The target is a CopG family transcriptional regulator from Pseudomonadota, with the sequence: MAATTTLKLPEQLKTRIAPLAEAAGKSPHAWMIEALEERVEQSEAYTAFVAEALEAEQEMLRTGEAYAMEDVHQYLLDKLDGKPVKRPKPIKI

The starting design is a 64-residue minibinder: MKFFKSPEIFANFLLEVFEKGGDNLKKPLDIFKELYEAFKEKGSMTPPQAEVLKDLIKKLEKLL

Folding the sequences together gives this model.
């Protein structure tokens, strides 16, 4: 199924994990696997976030156009409320 | 982190993240949460930017 990797955990960490796993209805092993998966996903999301911010900056420099923060904020709130709204127009910078 | 020193860059990023999610609201929610936590931990954005994220996170959580 998965590759075998041996981890030597500090005893205090094992002791702290046990009640957390029990509260979640999981074995310590399952709890730890899920925690590692979550941490990996968080790291990947952060890396993707940085890449997307750099791409947005480059697109803005290329076109000379950007969106006003107030327009986007209100647009997204209204769209999430199900209101009929148009995508905001960019401004020249 | 200083790649969001401009409100305009921040705004464009929010729009792109939201639109890339399509009908999947969990994707922008996860990214906005990660960004908000980066603010708290590292001071990576301005307080007004953080308030925008808080508003969007609350809306998304209510819909999910």
């Amino acid at each position: 199924m998965a590759a075998t990797t041996t981890l030597k955990l500090p005893e205090q960490l094992k002791t702290r994990i046990a009640p957390l796993a029990e509260a979640a209805g999981k074995s310590p092993h399952a709890w730890m696997i899920e925690a590692l998966e979550e941490r990996v996903e968080q790291s990947e999301a952060y890396t993707a976030f940085v890449a997307e911010a750099l791409e947005a900056e480059q697109e803005m420099l290329r076109t000379g156009e950007a969106y006003a923060m107030e327009d986007v904020h209100q647009y997204l709130l209204d769209k999430l409320d199900g209101k009929p709204v148009k995508r905001p127009k960019p401004i020249k910078i | 982190m200083k790649f969001f020193k401009s409100p305009e860059i921040f705004a464009n990023f929010l729009l792109e993240v939201f639109e890339k999610g399509g009908d999947n609201l969990k994707k922008p929610l996860d990214i906005f949460k990660e960004l908000y936590e980066a603010f708290k931990e590292k001071g990576s954005m301005t307080p007004p930017q953080a308030e925008v994220l808080k508003d969007l996170i609350k809306k998304l959580e209510k819909l999910l």

The site spans two helical stretches of the target and the loop between them. The first stretch presents Phe49, Val50 and Ala53 beside the acidic Glu52, Glu55, Glu57 and Glu59. The loop supplies Tyr67, and the second stretch offers a largely hydrophobic face of Met69, Val72, Tyr75, Leu76, Leu77 and Leu80, with Arg87 in the loop beyond.

The binder's helix 1 reaches across both stretches. Its N-terminal loop and helix 2 meet the first, and its helix 3 meets the second. Every structure and every effect on binding described here is computed, not measured. Each trial makes a substitution in the baseline, the best design so far, which at first is the starting design.

## Trial 1: Isoleucine at 14

With isoleucine in place of the binder's Leu14, predicted affinity is essentially unchanged. Both side chains only graze the target's Val72 and Leu76 from helix 1. Elsewhere, binder Phe4 loses contact with target Phe49 and Ala53, and binder Leu56 with target Leu77, at no evident cost. This lightly engaged position seems to accept either isomer, and the baseline keeps leucine.

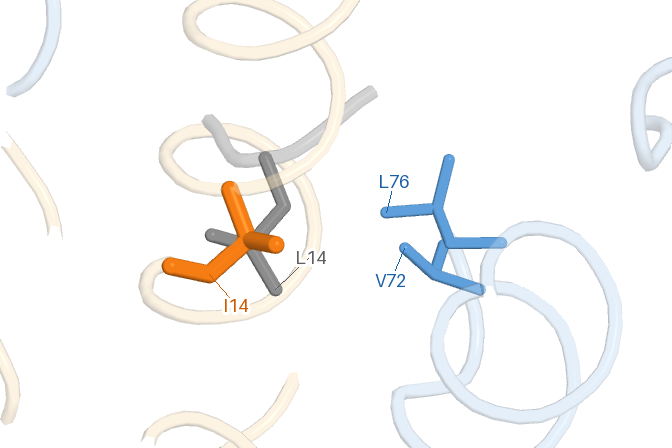
Isoleucine (orange) in place of Leu14 (gray), with the target's Val72 and Leu76 in blue. The close-ups each come from a single predicted structure, whose polar contacts are dashed; only those that persist from model to model count as bonds in the text.

## Trial 2: Tryptophan at 11

A binder with tryptophan in place of Ala11 is predicted to bind worse. The alanine's methyl group, on helix 1, nestles against the target's Tyr67, Met69 and Val72. The variant cannot be placed reliably on the target, so its contacts are unknown, but an indole ring is probably too large for this space. Alanine stays.

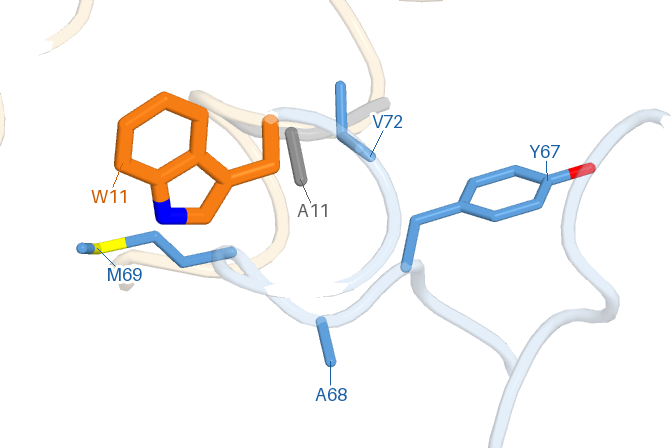
Tryptophan in place of Ala11, with target Tyr67, Ala68, Met69 and Val72.

## Trial 3: Serine at 17

Serine in place of Val17, also on the binder's helix 1, weakens predicted binding. Valine only brushes the target's Glu52, and the variant's bound arrangement is uncertain, so contacts do not explain the loss. Serine is polar and a relatively poor helix former, which may unsettle the binder itself. The substitution is dropped.

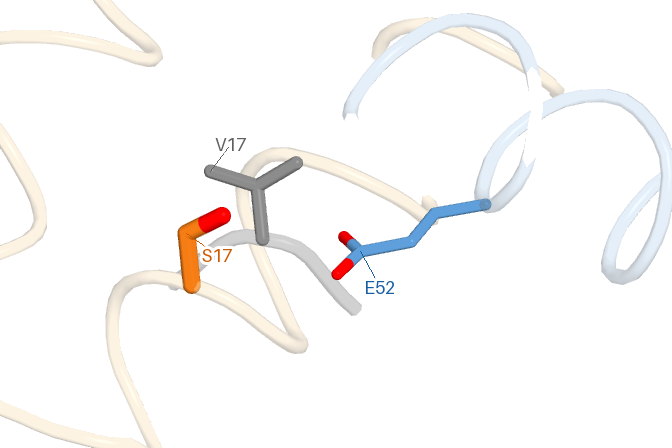
Serine in place of Val17, beside target Glu52.

## Trial 4: Tyrosine at 56

Predicted affinity decreases with tyrosine in place of the binder's Leu56. From helix 3, the leucine rests against the target's Leu76 and Leu77, a typical meeting of aliphatic side chains between helices. No dependable structure emerges for the variant complex. A rigid ring with a polar tip plausibly fits this surface less well, and leucine is retained.

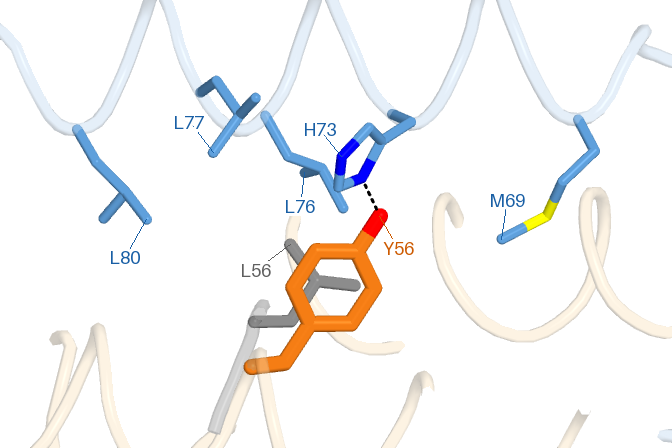
Tyrosine in place of Leu56, with target Met69, His73, Leu76, Leu77 and Leu80.

## Trial 5: Glutamine at 19

Glutamine in place of the binder's Glu19 comes out far behind in the prediction. The glutamate, on helix 1, lies against the target's Arg87 and forms a salt bridge with it, while the variant has no trustworthy placement. Glutamine has nearly the same size and shape but is neutral, so the missing charge is the likely cause. The baseline stands.

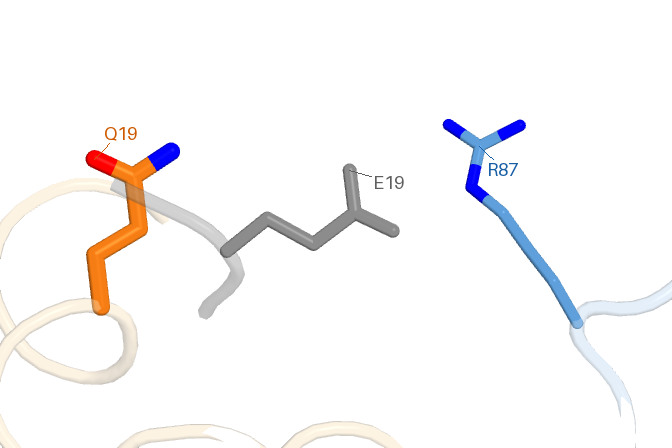
Glutamine in place of Glu19, overlaid on the baseline's pose, with target Arg87.

## Trial 6: Serine at 15

With serine in place of the binder's Leu15, predicted binding is much weaker. Leucine projects from helix 1 to meet the target's Tyr67, Tyr75 and Arg87. The variant's contacts cannot be assigned, but a short, polar side chain would be expected to leave the two aromatic rings poorly covered. Leucine remains.

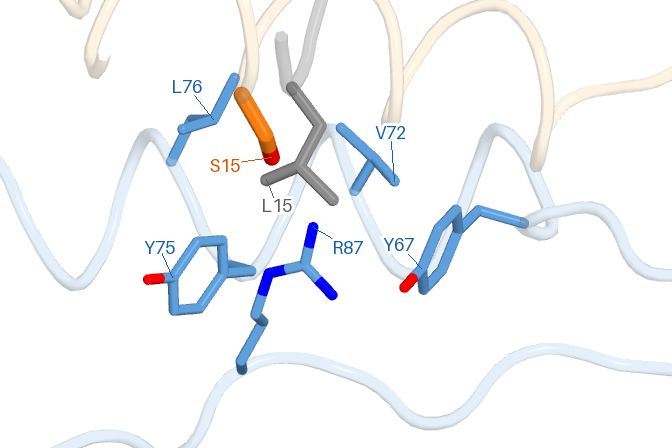
Serine in place of Leu15, overlaid on the baseline's pose, with target Tyr67, Val72, Tyr75, Leu76 and Arg87.

## Trial 7: Lysine at 56

Lysine in place of the binder's Leu56 sharply decreases predicted affinity. Leucine's partners, target Leu76 and Leu77, offer nothing to compensate a buried charge, and the prediction does not settle on a bound arrangement for the variant. The loss exceeds that with tyrosine, suggesting that this patch tolerates charge even less than extra bulk. Lysine is not carried forward.

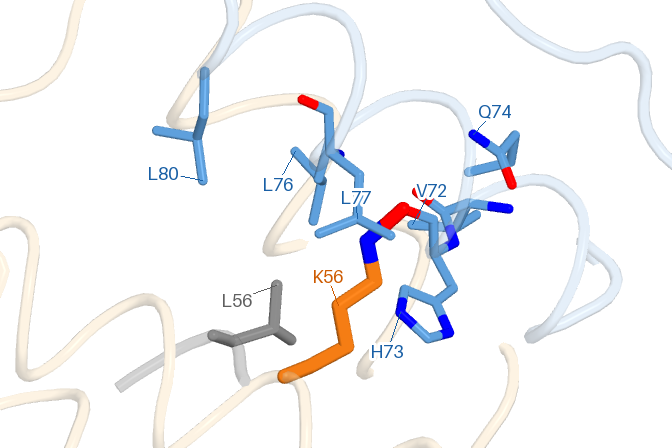
Lysine in place of Leu56, with target Val72, His73, Gln74, Leu76, Leu77 and Leu80.

## Trial 8: Lysine at 15

The binder is predicted to bind much worse with lysine in place of Leu15. Where this variant sits is unclear. In leucine's position, lysine would bring a positive charge between the target's Tyr67 and Tyr75 and close to the like charge of Arg87, which probably outweighs any packing its methylene groups provide. The baseline is unchanged.

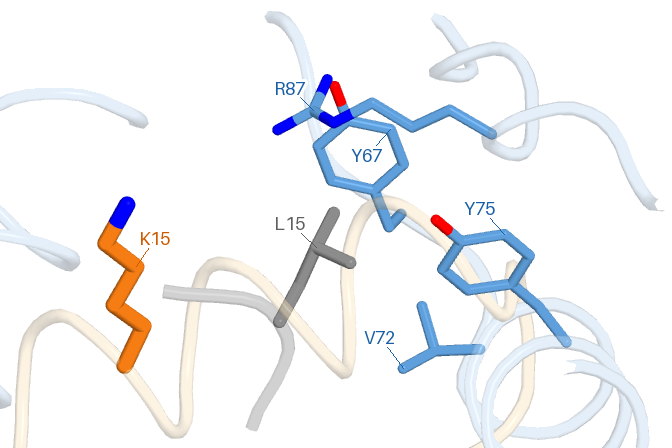
Lysine in place of Leu15, overlaid on the baseline's pose, with target Tyr67, Val72, Tyr75 and Arg87.

## Trial 9: Arginine at 63

Arginine in place of Leu63, at the end of the binder's helix 3, comes out about level in the prediction. It keeps leucine's contact with target Leu80 and adds a hydrogen bond to that residue's backbone. Binder Val17 now touches target Phe49, and binder Glu34 forms a salt bridge with target Arg39, while binder Phe4 loses target Phe49 and Ala53. New contacts need not add up to a net gain, and Leu63 stays.

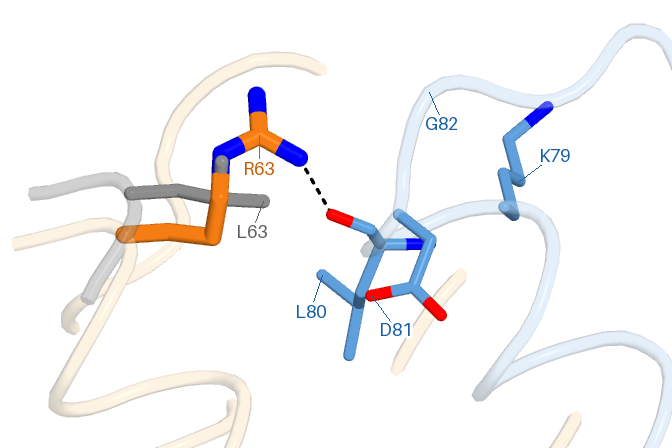
Arginine in place of Leu63, with target Lys79, Leu80, Asp81 and Gly82.

## Trial 10: Alanine at 17

Predicted affinity holds steady with alanine in place of the binder's Val17. Valine's faint contact with target Glu52 disappears. Elsewhere, binder Asn12 gains contact with target Met60, and binder Phe4 parts from target Phe49 and Ala53. Since a small side chain is tolerated here, serine's penalty more likely reflects its polarity or helix preference than its size. The baseline retains valine.

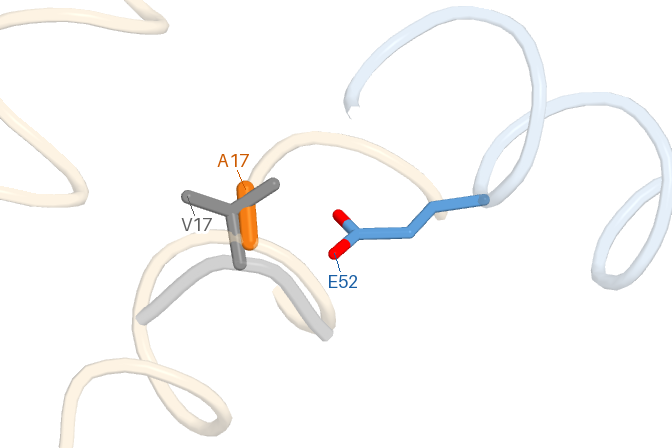
Alanine in place of Val17, beside target Glu52.

## Trial 11: Lysine at 63

With lysine in place of Leu63, the binder is predicted to bind about as well as before. Like arginine, lysine keeps the contact with target Leu80 and donates a hydrogen bond to its backbone, while binder Phe4 loses target Ala53. At this edge of the interface, a long side chain can presumably pack with its stem and leave its charge exposed to water. Leucine is kept.

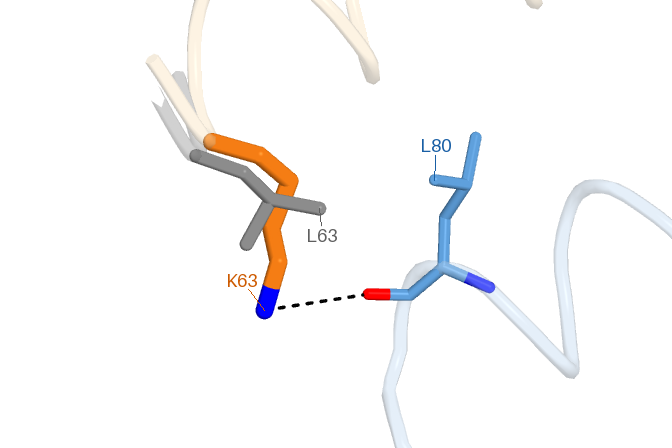
Lysine in place of Leu63, beside target Leu80.

## Trial 12: Glutamine at 15

Glutamine in place of the binder's Leu15 makes predicted binding far weaker and is set aside. There is no reliable picture of what replaces leucine's packing against target Tyr67, Tyr75 and Arg87. Glutamine is uncharged and close to leucine in size, so this result, alongside serine and lysine, points to a need for hydrophobic character.

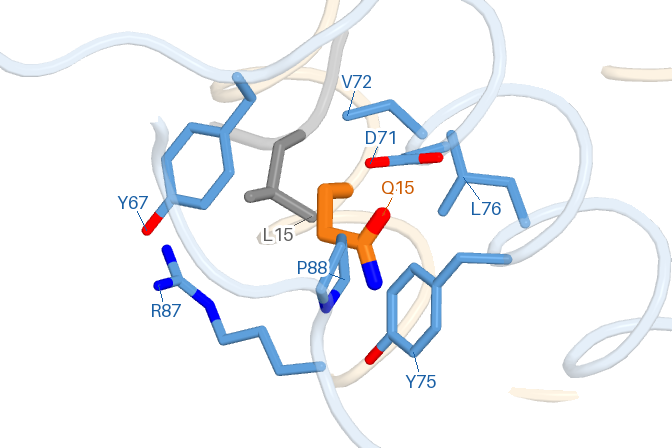
Glutamine in place of Leu15, overlaid on the baseline's pose, with target residues including Tyr67, Val72, Tyr75 and Arg87.

## Trial 13: Aspartate at 16

Aspartate in place of Glu16, on the binder's helix 1, leaves predicted affinity about the same. Glutamate makes only glancing contact with target Glu52 and Ala56, and the shorter aspartate makes none consistently. Nearby, binder Asn12 gains a hydrogen bond to the backbone of target Tyr67. Neither acid appears to contribute much opposite this acidic surface, and the baseline does not change.

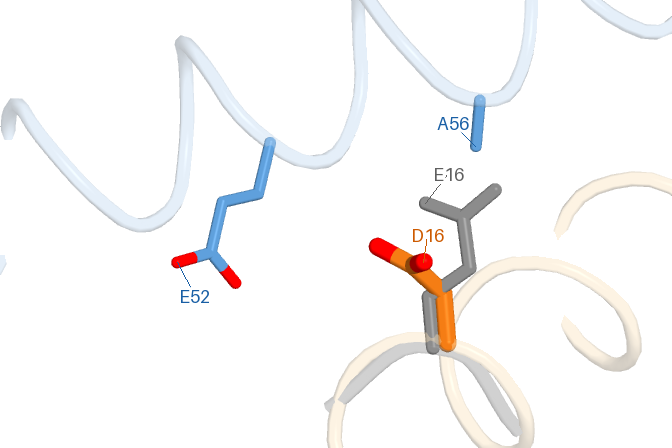
Aspartate in place of Glu16, with target Glu52 and Ala56.

## Trial 14: Tryptophan at 15

Tryptophan in place of the binder's Leu15 comes out behind in the prediction, though by less than serine, lysine or glutamine. Its contacts are again uncertain. The largely nonpolar ring may partly suit the target's Tyr67 and Tyr75 while being too bulky to sit as leucine does. Leucine holds its place.

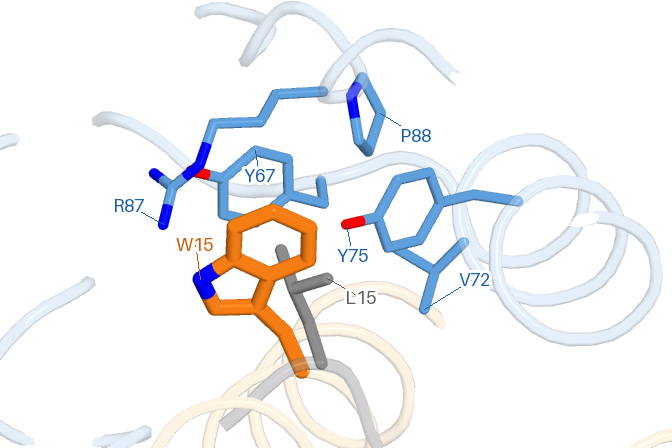
Tryptophan in place of Leu15, with target Tyr67, Val72, Tyr75, Arg87 and Pro88.

## Trial 15: Arginine at 16

With arginine in place of the binder's Glu16, predicted affinity increases greatly. Where glutamate hardly engaged the target, arginine forms salt bridges with its Glu52 and Glu59 and lies along its Glu55 and Ala56. Binder Lys5 also gains packing and a salt bridge with target Glu57, and binder Ile9 reaches target Ala56.

The likely explanation combines charge and geometry: an acid facing other acids gives way to a broad, positive guanidinium group that can link glutamates two helical turns apart. This variant becomes the baseline.

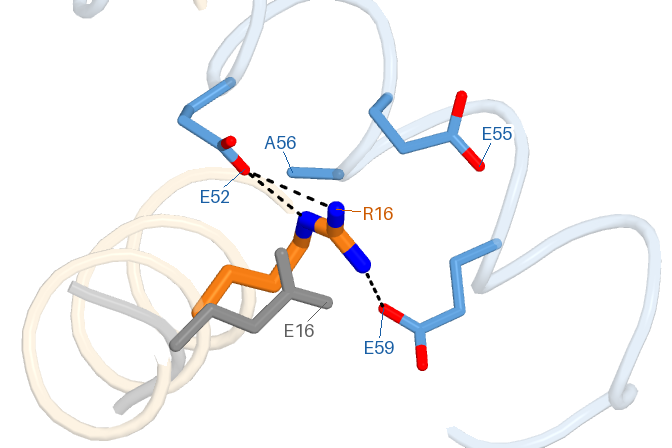
Arginine in place of Glu16, with target Glu52, Glu55, Ala56 and Glu59.

## Trial 16: Alanine at 35

Alanine in place of Leu35, on the binder's helix 2, makes predicted binding stronger. Alanine touches the target's Phe49 as leucine did, and binder Ala38 now meets that residue too. The smaller side chain may let helix 2 settle more closely around the protruding ring. Ala35 joins Arg16 in the baseline.

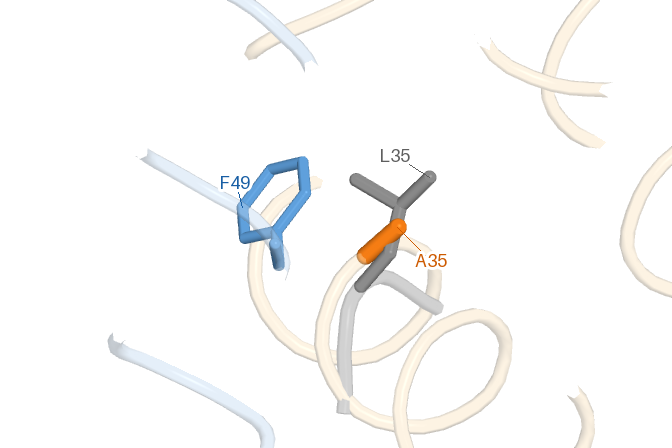
Alanine in place of Leu35, beside target Phe49.

## Trial 17: Aspartate at 19

Predicted binding is much the same with aspartate in place of the binder's Glu19. Aspartate preserves the salt bridge with target Arg87 but loses glutamate's packing against it, while binder Leu15 picks up contact with that arginine. Set beside the large loss with glutamine, this suggests that charge matters more than length here. Glutamate remains in the baseline.

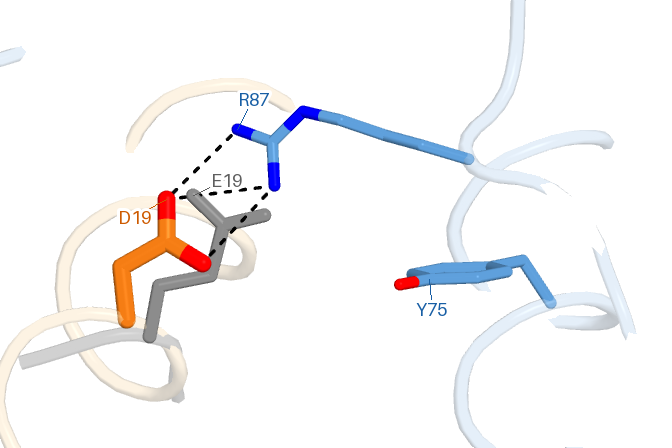
Aspartate in place of Glu19, with target Tyr75 and Arg87.

## Trial 18: Lysine at 16

A binder with lysine in place of Arg16 is predicted to bind far worse. In the baseline, arginine bridges target Glu52 and Glu59 while resting against Glu55, Ala56 and Glu59. Lysine pairs with Glu55 and Glu59 instead and packs against Glu55 alone. Binder Leu15 also trades contact with target Val72 for Arg87. Positive charge alone seems insufficient, probably because lysine lacks arginine's reach and broad hydrogen-bonding head. Arginine is kept.

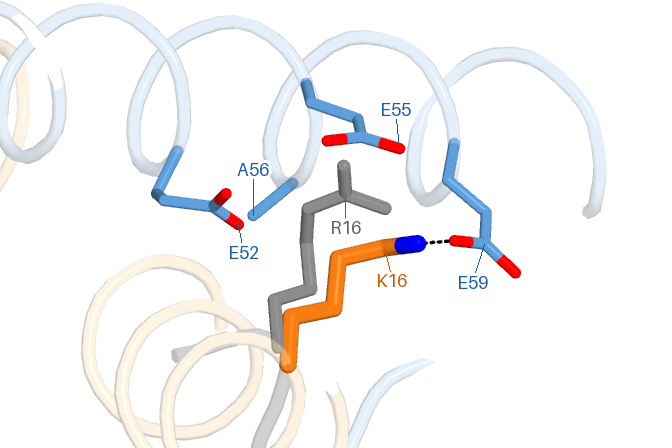
Lysine in place of Arg16, with target Glu52, Glu55, Ala56 and Glu59.

## The resulting design

The best design overall has arginine in place of Glu16 and alanine in place of Leu35. It is predicted to bind far better than the starting design, and its interface is modelled with confidence.

Its sequence is: MKFFKSPEIFANFLLRVFEKGGDNLKKPLDIFKEAYEAFKEKGSMTPPQAEVLKDLIKKLEKLL

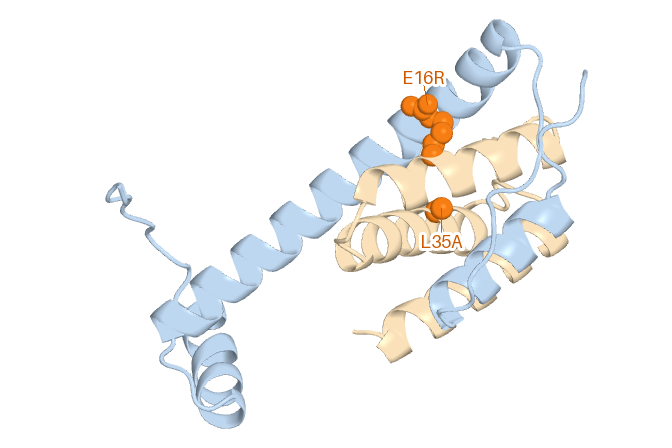
The whole complex, with the target in pale blue, the binder in pale orange, and the binder's Arg16 and Ala35 as orange spheres.

## What this target wants from a binder

The predictions favor a closely fitted hydrophobic interface. On the binder, that means a small residue at 11, leucine at 15 against target Tyr67 and Tyr75, and leucine at 56 against target Leu76 and Leu77. At 35, facing target Phe49, alanine is preferred to leucine. The binder's Phe3, Phe4, Phe10, Phe13 and Phe18 add further packing in the model, though no trial varies them.

Around this core, the predictions favor arginine at binder position 16, spanning target Glu52 and Glu59, and either acid at 19, paired with target Arg87. Other binder positions are more forgiving: 14 accepts isoleucine, 17 accepts alanine, and 63 accepts arginine or lysine.

The choices to avoid on the binder, going by predicted affinity, are bulky aromatics at 11, 15 and 56, polar or positive side chains at 15, lysine at 56, serine at 17, loss of the negative charge at 19, and lysine or an acid instead of arginine at 16.